# Mutating a nanobody against a Solanaceae lipid-transfer protein

The nanobody covered a largely helical surface of a non-specific lipid-transfer protein from Solanaceae, where a hydrophobic patch lay among polar and charged side chains.

Target sequence: MAKILIALFALSLILGQTNADIQCSDVISKVSSCEGYLLGKVAAPSPNCCFGLQDLAKVADDSQPDRQTICQCFKAAMQTFPVDFQKAKQLPQICHFKSTIPIEPNVDCSK

Starting nanobody: QVQLQESGGGLVQPGGSLRLSCAASGSISSFAWLGWYRQPPGKQREWVATIFSDGGIRYADSVKGRFAISRDNAKNTVYLQMNDLKPEDTAVYYCNAFKGLELSWGQGTQVTVSS

All structures and outcomes described here were computed, not measured. Numbering runs sequentially along each chain rather than following an antibody scheme.

Initially, the nanobody's Trp33, Trp47, Thr50 and Phe52 surrounded target Phe81. Its third complementarity-determining region (CDR3) lay against the helix spanning target Thr69 to Thr80, while its Arg58 paired with target Glu35. Each candidate carried nanobody mutations and was compared with the working design, the best so far.

## Serine 53 to threonine, leucine 101 to tyrosine

These mutations, in CDR2 and CDR3, were predicted to be damaging. Ser53 had grazed target Ser25, and Leu101 had rested on target Thr69 and Gln72. The candidate had no reliable pose, leaving the cause unresolved.

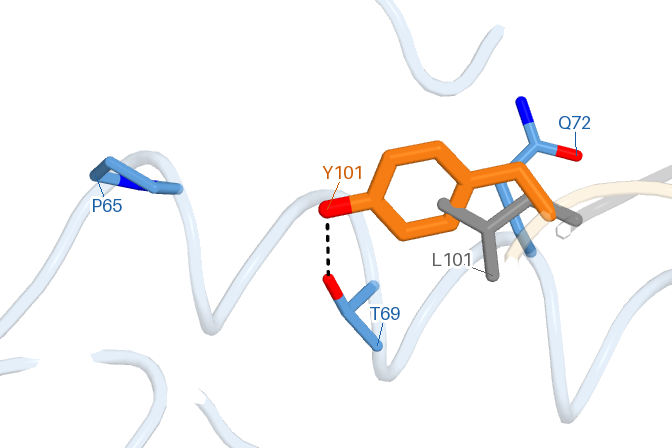
Leucine 101 to tyrosine near Thr69 and Gln72, with the old side chain gray, the new orange and target residues blue. Only one of the repeated predictions is pictured each time, with dashes for its possible hydrogen bonds; the text follows the consensus of the predictions, so the two can differ.

## Asparagine 96 to isoleucine, leucine 101 to isoleucine, leucine 103 to phenylalanine

The prediction for this CDR3 trio was damaging too. Asn96 and Leu103 had only brushed the target around Thr80. Greater hydrophobicity there, combined with altered branching at 101, yielded no convincing complex.

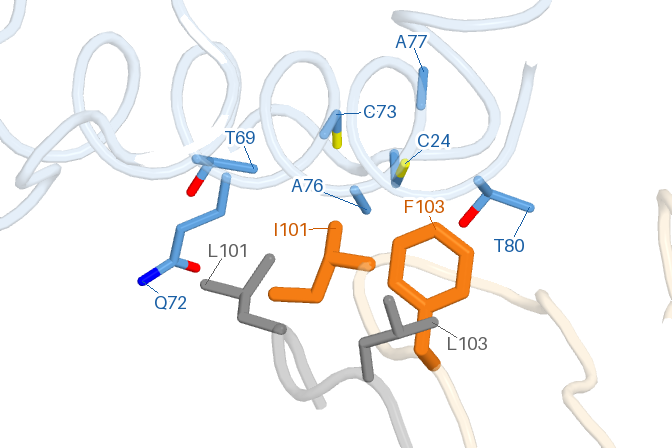
Leucine 103 to phenylalanine and leucine 101 to isoleucine near target Gln72, Ala76 and Thr80.

## Phenylalanine 98 to tyrosine, leucine 101 to tyrosine

Two tyrosines in CDR3 were predicted to be damaging. Phe98 had contacted target Cys24, Cys73 and Ala76, a nonpolar setting that may not suit a hydroxyl, although the uncertain pose prevented blaming either mutation.

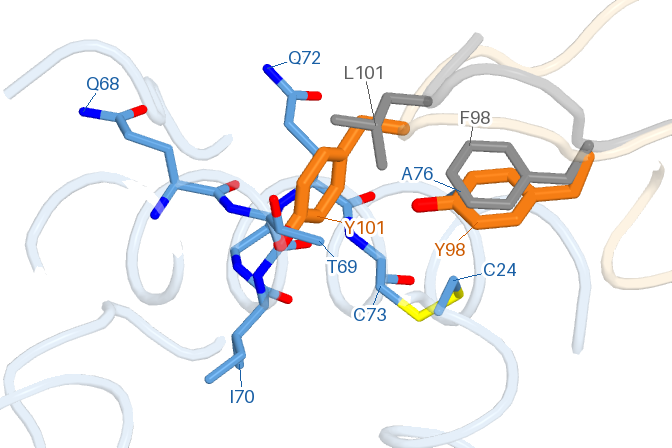
Phenylalanine 98 and leucine 101 to tyrosine, overlaid on the earlier pose near target Cys24, Gln72 and Ala76.

## Tryptophan 33 to methionine, leucine 101 to aspartate

This pair was also predicted to be damaging, and its placement was uncertain. Trp33 in CDR1 had spanned target Cys24, Ile28, Ala76, Ala77, Thr80 and Phe81. Methionine probably could not cover that area, while aspartate put a charge where leucine had packed.

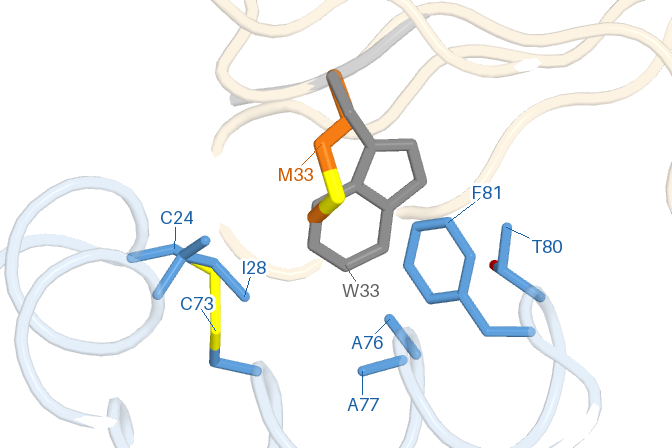
Tryptophan 33 to methionine, overlaid on the earlier pose near target Ile28, Ala76 and Phe81.

## Alanine 32 to valine, glycine 56 to serine, leucine 103 to asparagine

Together these were predicted to be strongly advantageous, and the candidate became the working design. Val32 in CDR1 kept alanine's contact with target Cys24, though Trp33 lost its own. Position 56 in CDR2 made no lasting contact before or after. Asn103 exchanged leucine's glancing contacts for a hydrogen bond to target Thr80. Pairing an amide with that polar residue plausibly helped, but no mutation was tested alone.

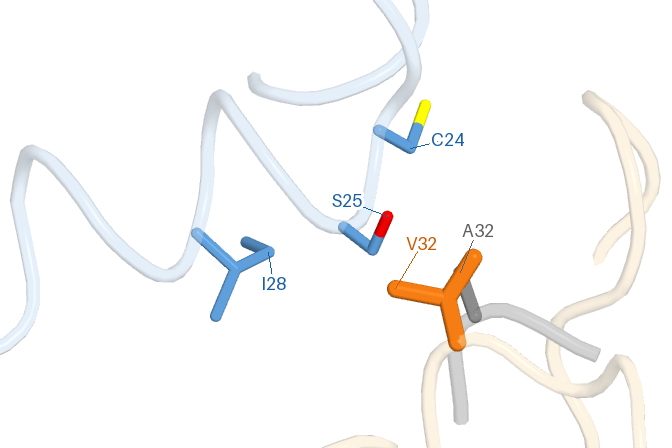
Alanine 32 to valine beside target Cys24, Ser25 and Ile28.

## Valine 32 to leucine, phenylalanine 52 to glutamate

Severe damage was predicted for this combination, which had no dependable pose. Phe52 in CDR2 had lain against target Ile28 and Phe81, where burying a carboxylate would probably be costly. Leucine may also have crowded target Cys24.

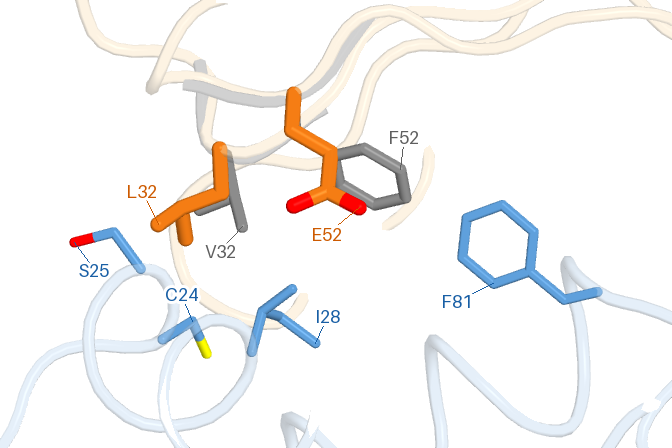
Valine 32 to leucine and phenylalanine 52 to glutamate, overlaid on the earlier pose near target Cys24, Ile28 and Phe81.

## Arginine 58 to valine, leucine 101 to methionine

The two mutations were predicted to be damaging. Met101 added target Cys24 and Cys73 to leucine's Gln72 contact, and Val32 gained target Ser25. However, Val58 in CDR2 touched target Glu35 without arginine's salt bridge, and the bridge from framework Asp61 to target Lys41 disappeared. The lost charge pairs may have outweighed the extra packing.

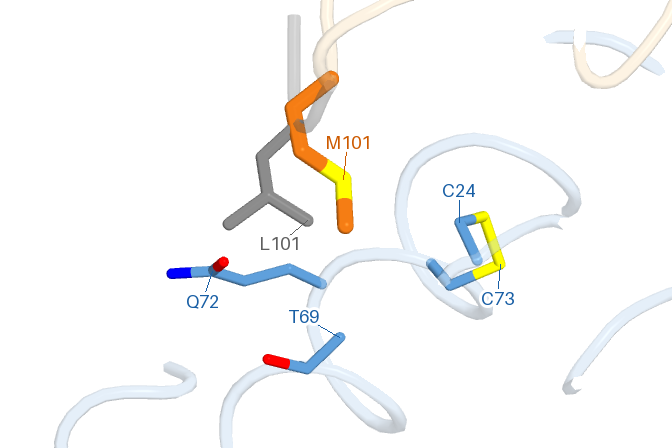
Leucine 101 to methionine beside target Cys24, Gln72 and Cys73.

## Tryptophan 33 to leucine, phenylalanine 52 to tyrosine, leucine 101 to isoleucine

This candidate's mutations were predicted to be highly damaging. Both original aromatics had contacted target Ile28 and Phe81. Shrinking one and adding a hydroxyl to the other may have disrupted that cluster, but no trustworthy pose emerged to show it.

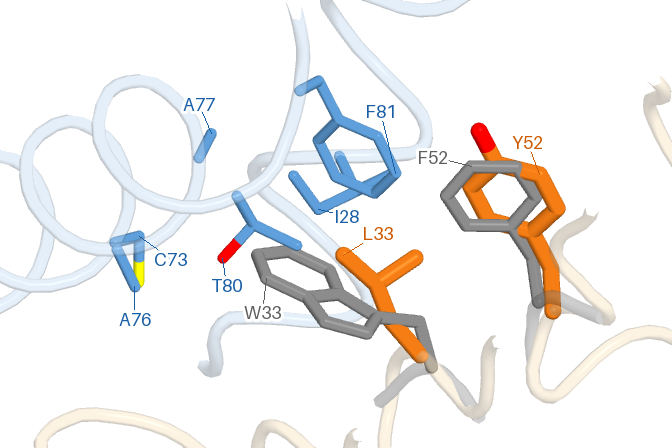
Phenylalanine 52 to tyrosine and tryptophan 33 to leucine, overlaid on the earlier pose near target Ile28 and Phe81.

## Serine 53 to threonine, arginine 58 to tyrosine, leucine 101 to phenylalanine

The set proved very damaging in prediction, leaving the nanobody's position unclear. Tyrosine could not supply arginine's charge to target Glu35, and phenylalanine may have fitted poorly against target Gln72.

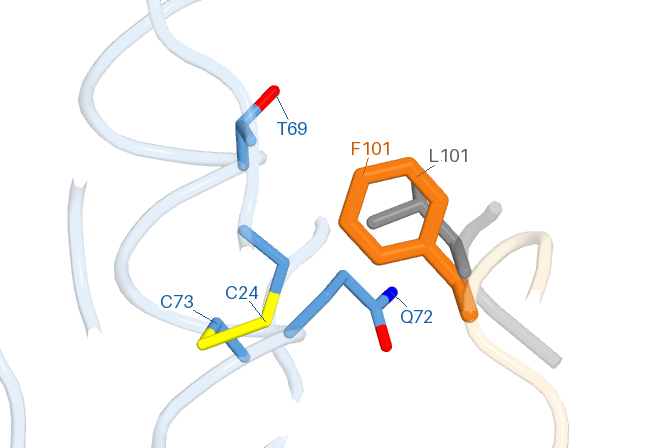
Leucine 101 to phenylalanine near target Thr69 and Gln72.

## Arginine 58 to lysine, leucine 101 to arginine, asparagine 103 to phenylalanine

These three were likewise predicted to be severely damaging, with no credible pose. Lysine preserved the positive charge that had faced target Glu35, but arginine added length and charge at 101, and phenylalanine lacked the amide that had bonded to target Thr80.

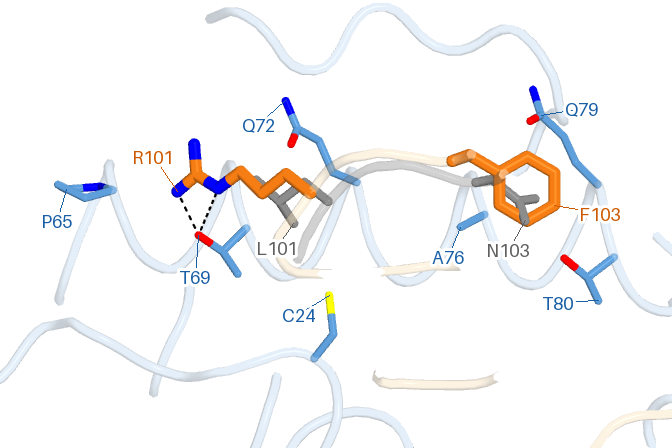
Leucine 101 to arginine and asparagine 103 to phenylalanine near target Gln72 and Thr80.

## Threonine 50 to methionine, asparagine 103 to histidine

A strongly damaging effect was predicted here. Thr50 in CDR2 had touched target Phe81, and Asn103 had bonded to target Thr80. Both replacements were larger, so crowding might explain the absence of a settled pose.

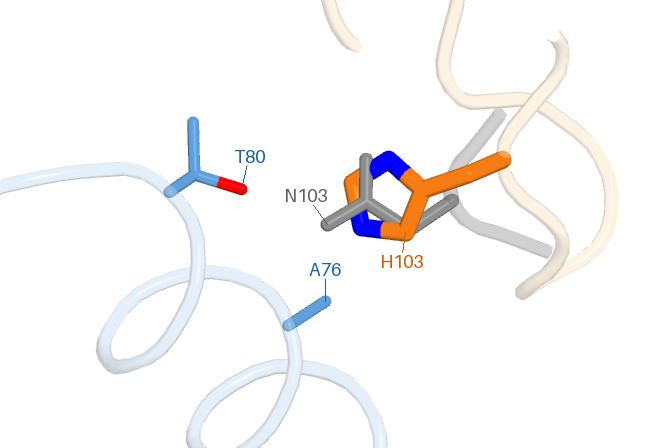
Asparagine 103 to histidine near target Ala76 and Thr80.

## Valine 32 to isoleucine, serine 53 to asparagine

These modest enlargements were predicted to be damaging. Ile32 contacted target Ser25 instead of Cys24, while Asn53 lost serine's faint touch on Ser25. Valine may simply have matched the space beside Cys24 better.

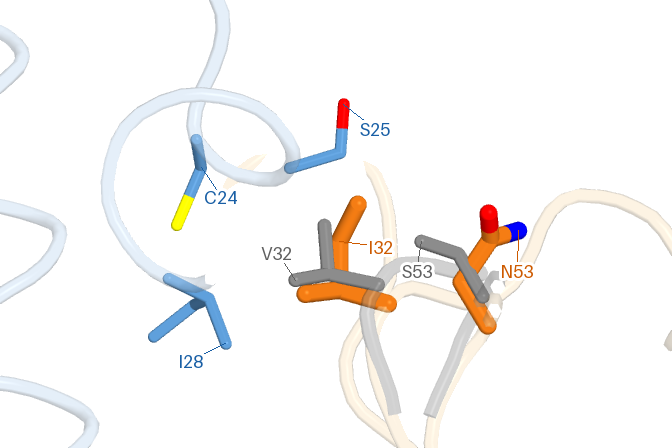
Valine 32 to isoleucine and serine 53 to asparagine near target Cys24 and Ser25.

## Tryptophan 33 to methionine, phenylalanine 98 to leucine, leucine 101 to aspartate

In combination, these were predicted to be highly damaging, and no reliable complex formed. Tryptophan's broad coverage of the hydrophobic patch was again removed. Because the mutations at 33 and 101 had already fared poorly together, the result said little about Leu98.

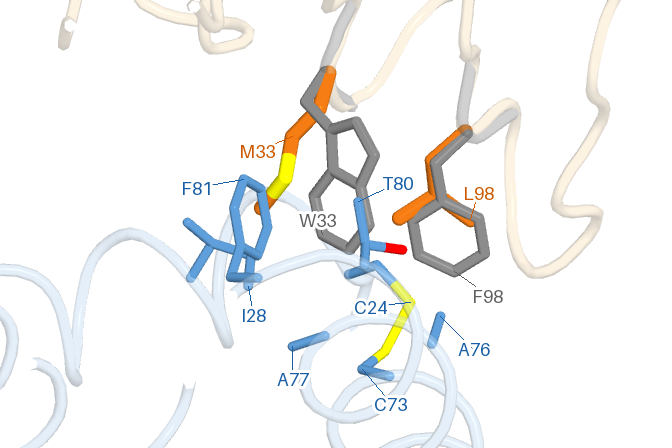
Tryptophan 33 to methionine and phenylalanine 98 to leucine, overlaid on the earlier pose near target Cys24, Ala76 and Phe81.

## Threonine 50 to isoleucine, serine 53 to tyrosine

This CDR2 pair was predicted to be damaging. Ile50 retained the contact with target Phe81, and Tyr53 reached target Ser25 and Ile28. Framework Lys64 no longer lay near the like-charged target Lys41, but framework Trp47 lost Phe81. That loss may have outweighed the apparent gains.

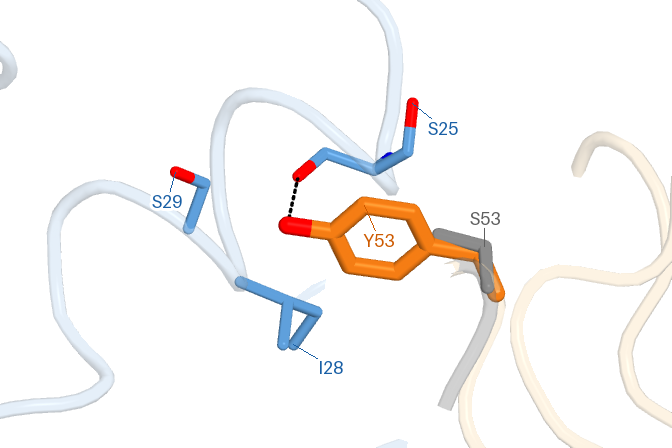
Serine 53 to tyrosine beside target Ser25 and Ile28.

## Phenylalanine 98 to leucine, leucine 101 to threonine

Two smaller CDR3 side chains were predicted to be strongly advantageous, giving a new working design. Leu98 still contacted target Cys24 and Ala76, Thr101 still met target Gln72, and Asn103 now also packed against target Ala76. Reduced bulk may have let the loop settle against the helix, although the two contributions could not be separated.

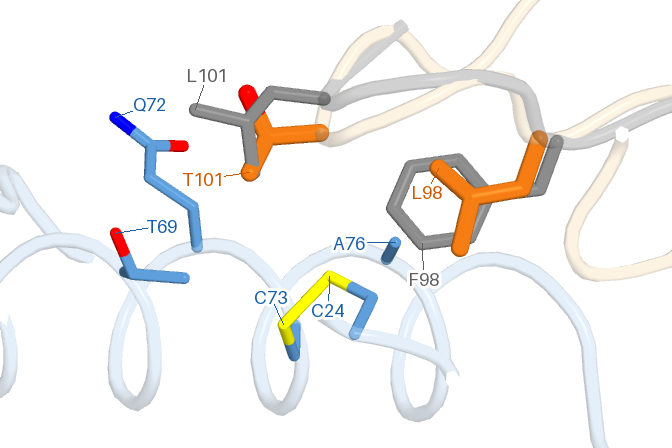
Phenylalanine 98 to leucine and leucine 101 to threonine beside target Cys24, Gln72 and Ala76.

## Serine 53 to arginine, asparagine 103 to lysine

Adding these positive charges was predicted to be severely damaging, and the pose became uncertain. Ser53 had skimmed target Ser25, while Asn103 had met target Ala76 and Thr80. None of those neutral partners offered a compensating charge.

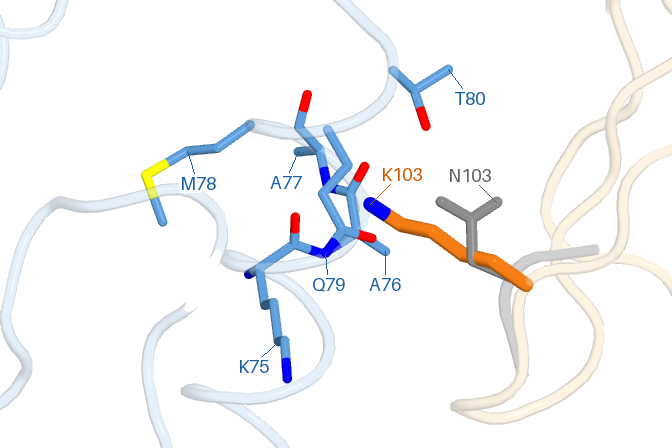
Asparagine 103 to lysine, overlaid on the earlier pose near target Ala76 and Thr80.

## The resulting design and the target's preferences

The best design carried Val32, Ser56, Leu98, Thr101 and Asn103. It had a confidently modelled interface and a large predicted advantage over the start.

Final nanobody: QVQLQESGGGLVQPGGSLRLSCAASGSISSFVWLGWYRQPPGKQREWVATIFSDGSIRYADSVKGRFAISRDNAKNTVYLQMNDLKPEDTAVYYCNALKGTENSWGQGTQVTVSS

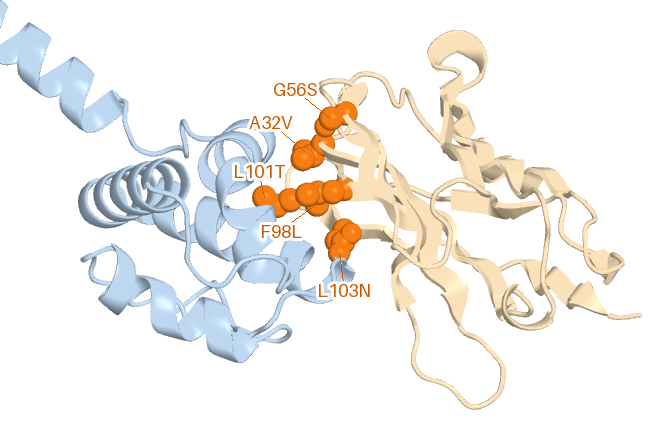
The whole final complex, with the target pale blue, the nanobody pale orange and mutated side chains as orange spheres.

With every mutation tested in combination, individual preferences remained inferences. The predictions favored keeping the nanobody's aromatic Trp33, Trp47 and Phe52, with small Thr50, around target Phe81 and its hydrophobic neighbors, and retaining Arg58 opposite target Glu35. Elsewhere they favored compact side chains: Val32 and Leu98 at target Cys24, Thr101 at target Gln72, and Asn103 hydrogen-bonded to target Thr80. They disfavored candidates that shrank Trp33, made position 52 polar, enlarged Ser53, or placed aromatic or charged residues at 101 or 103.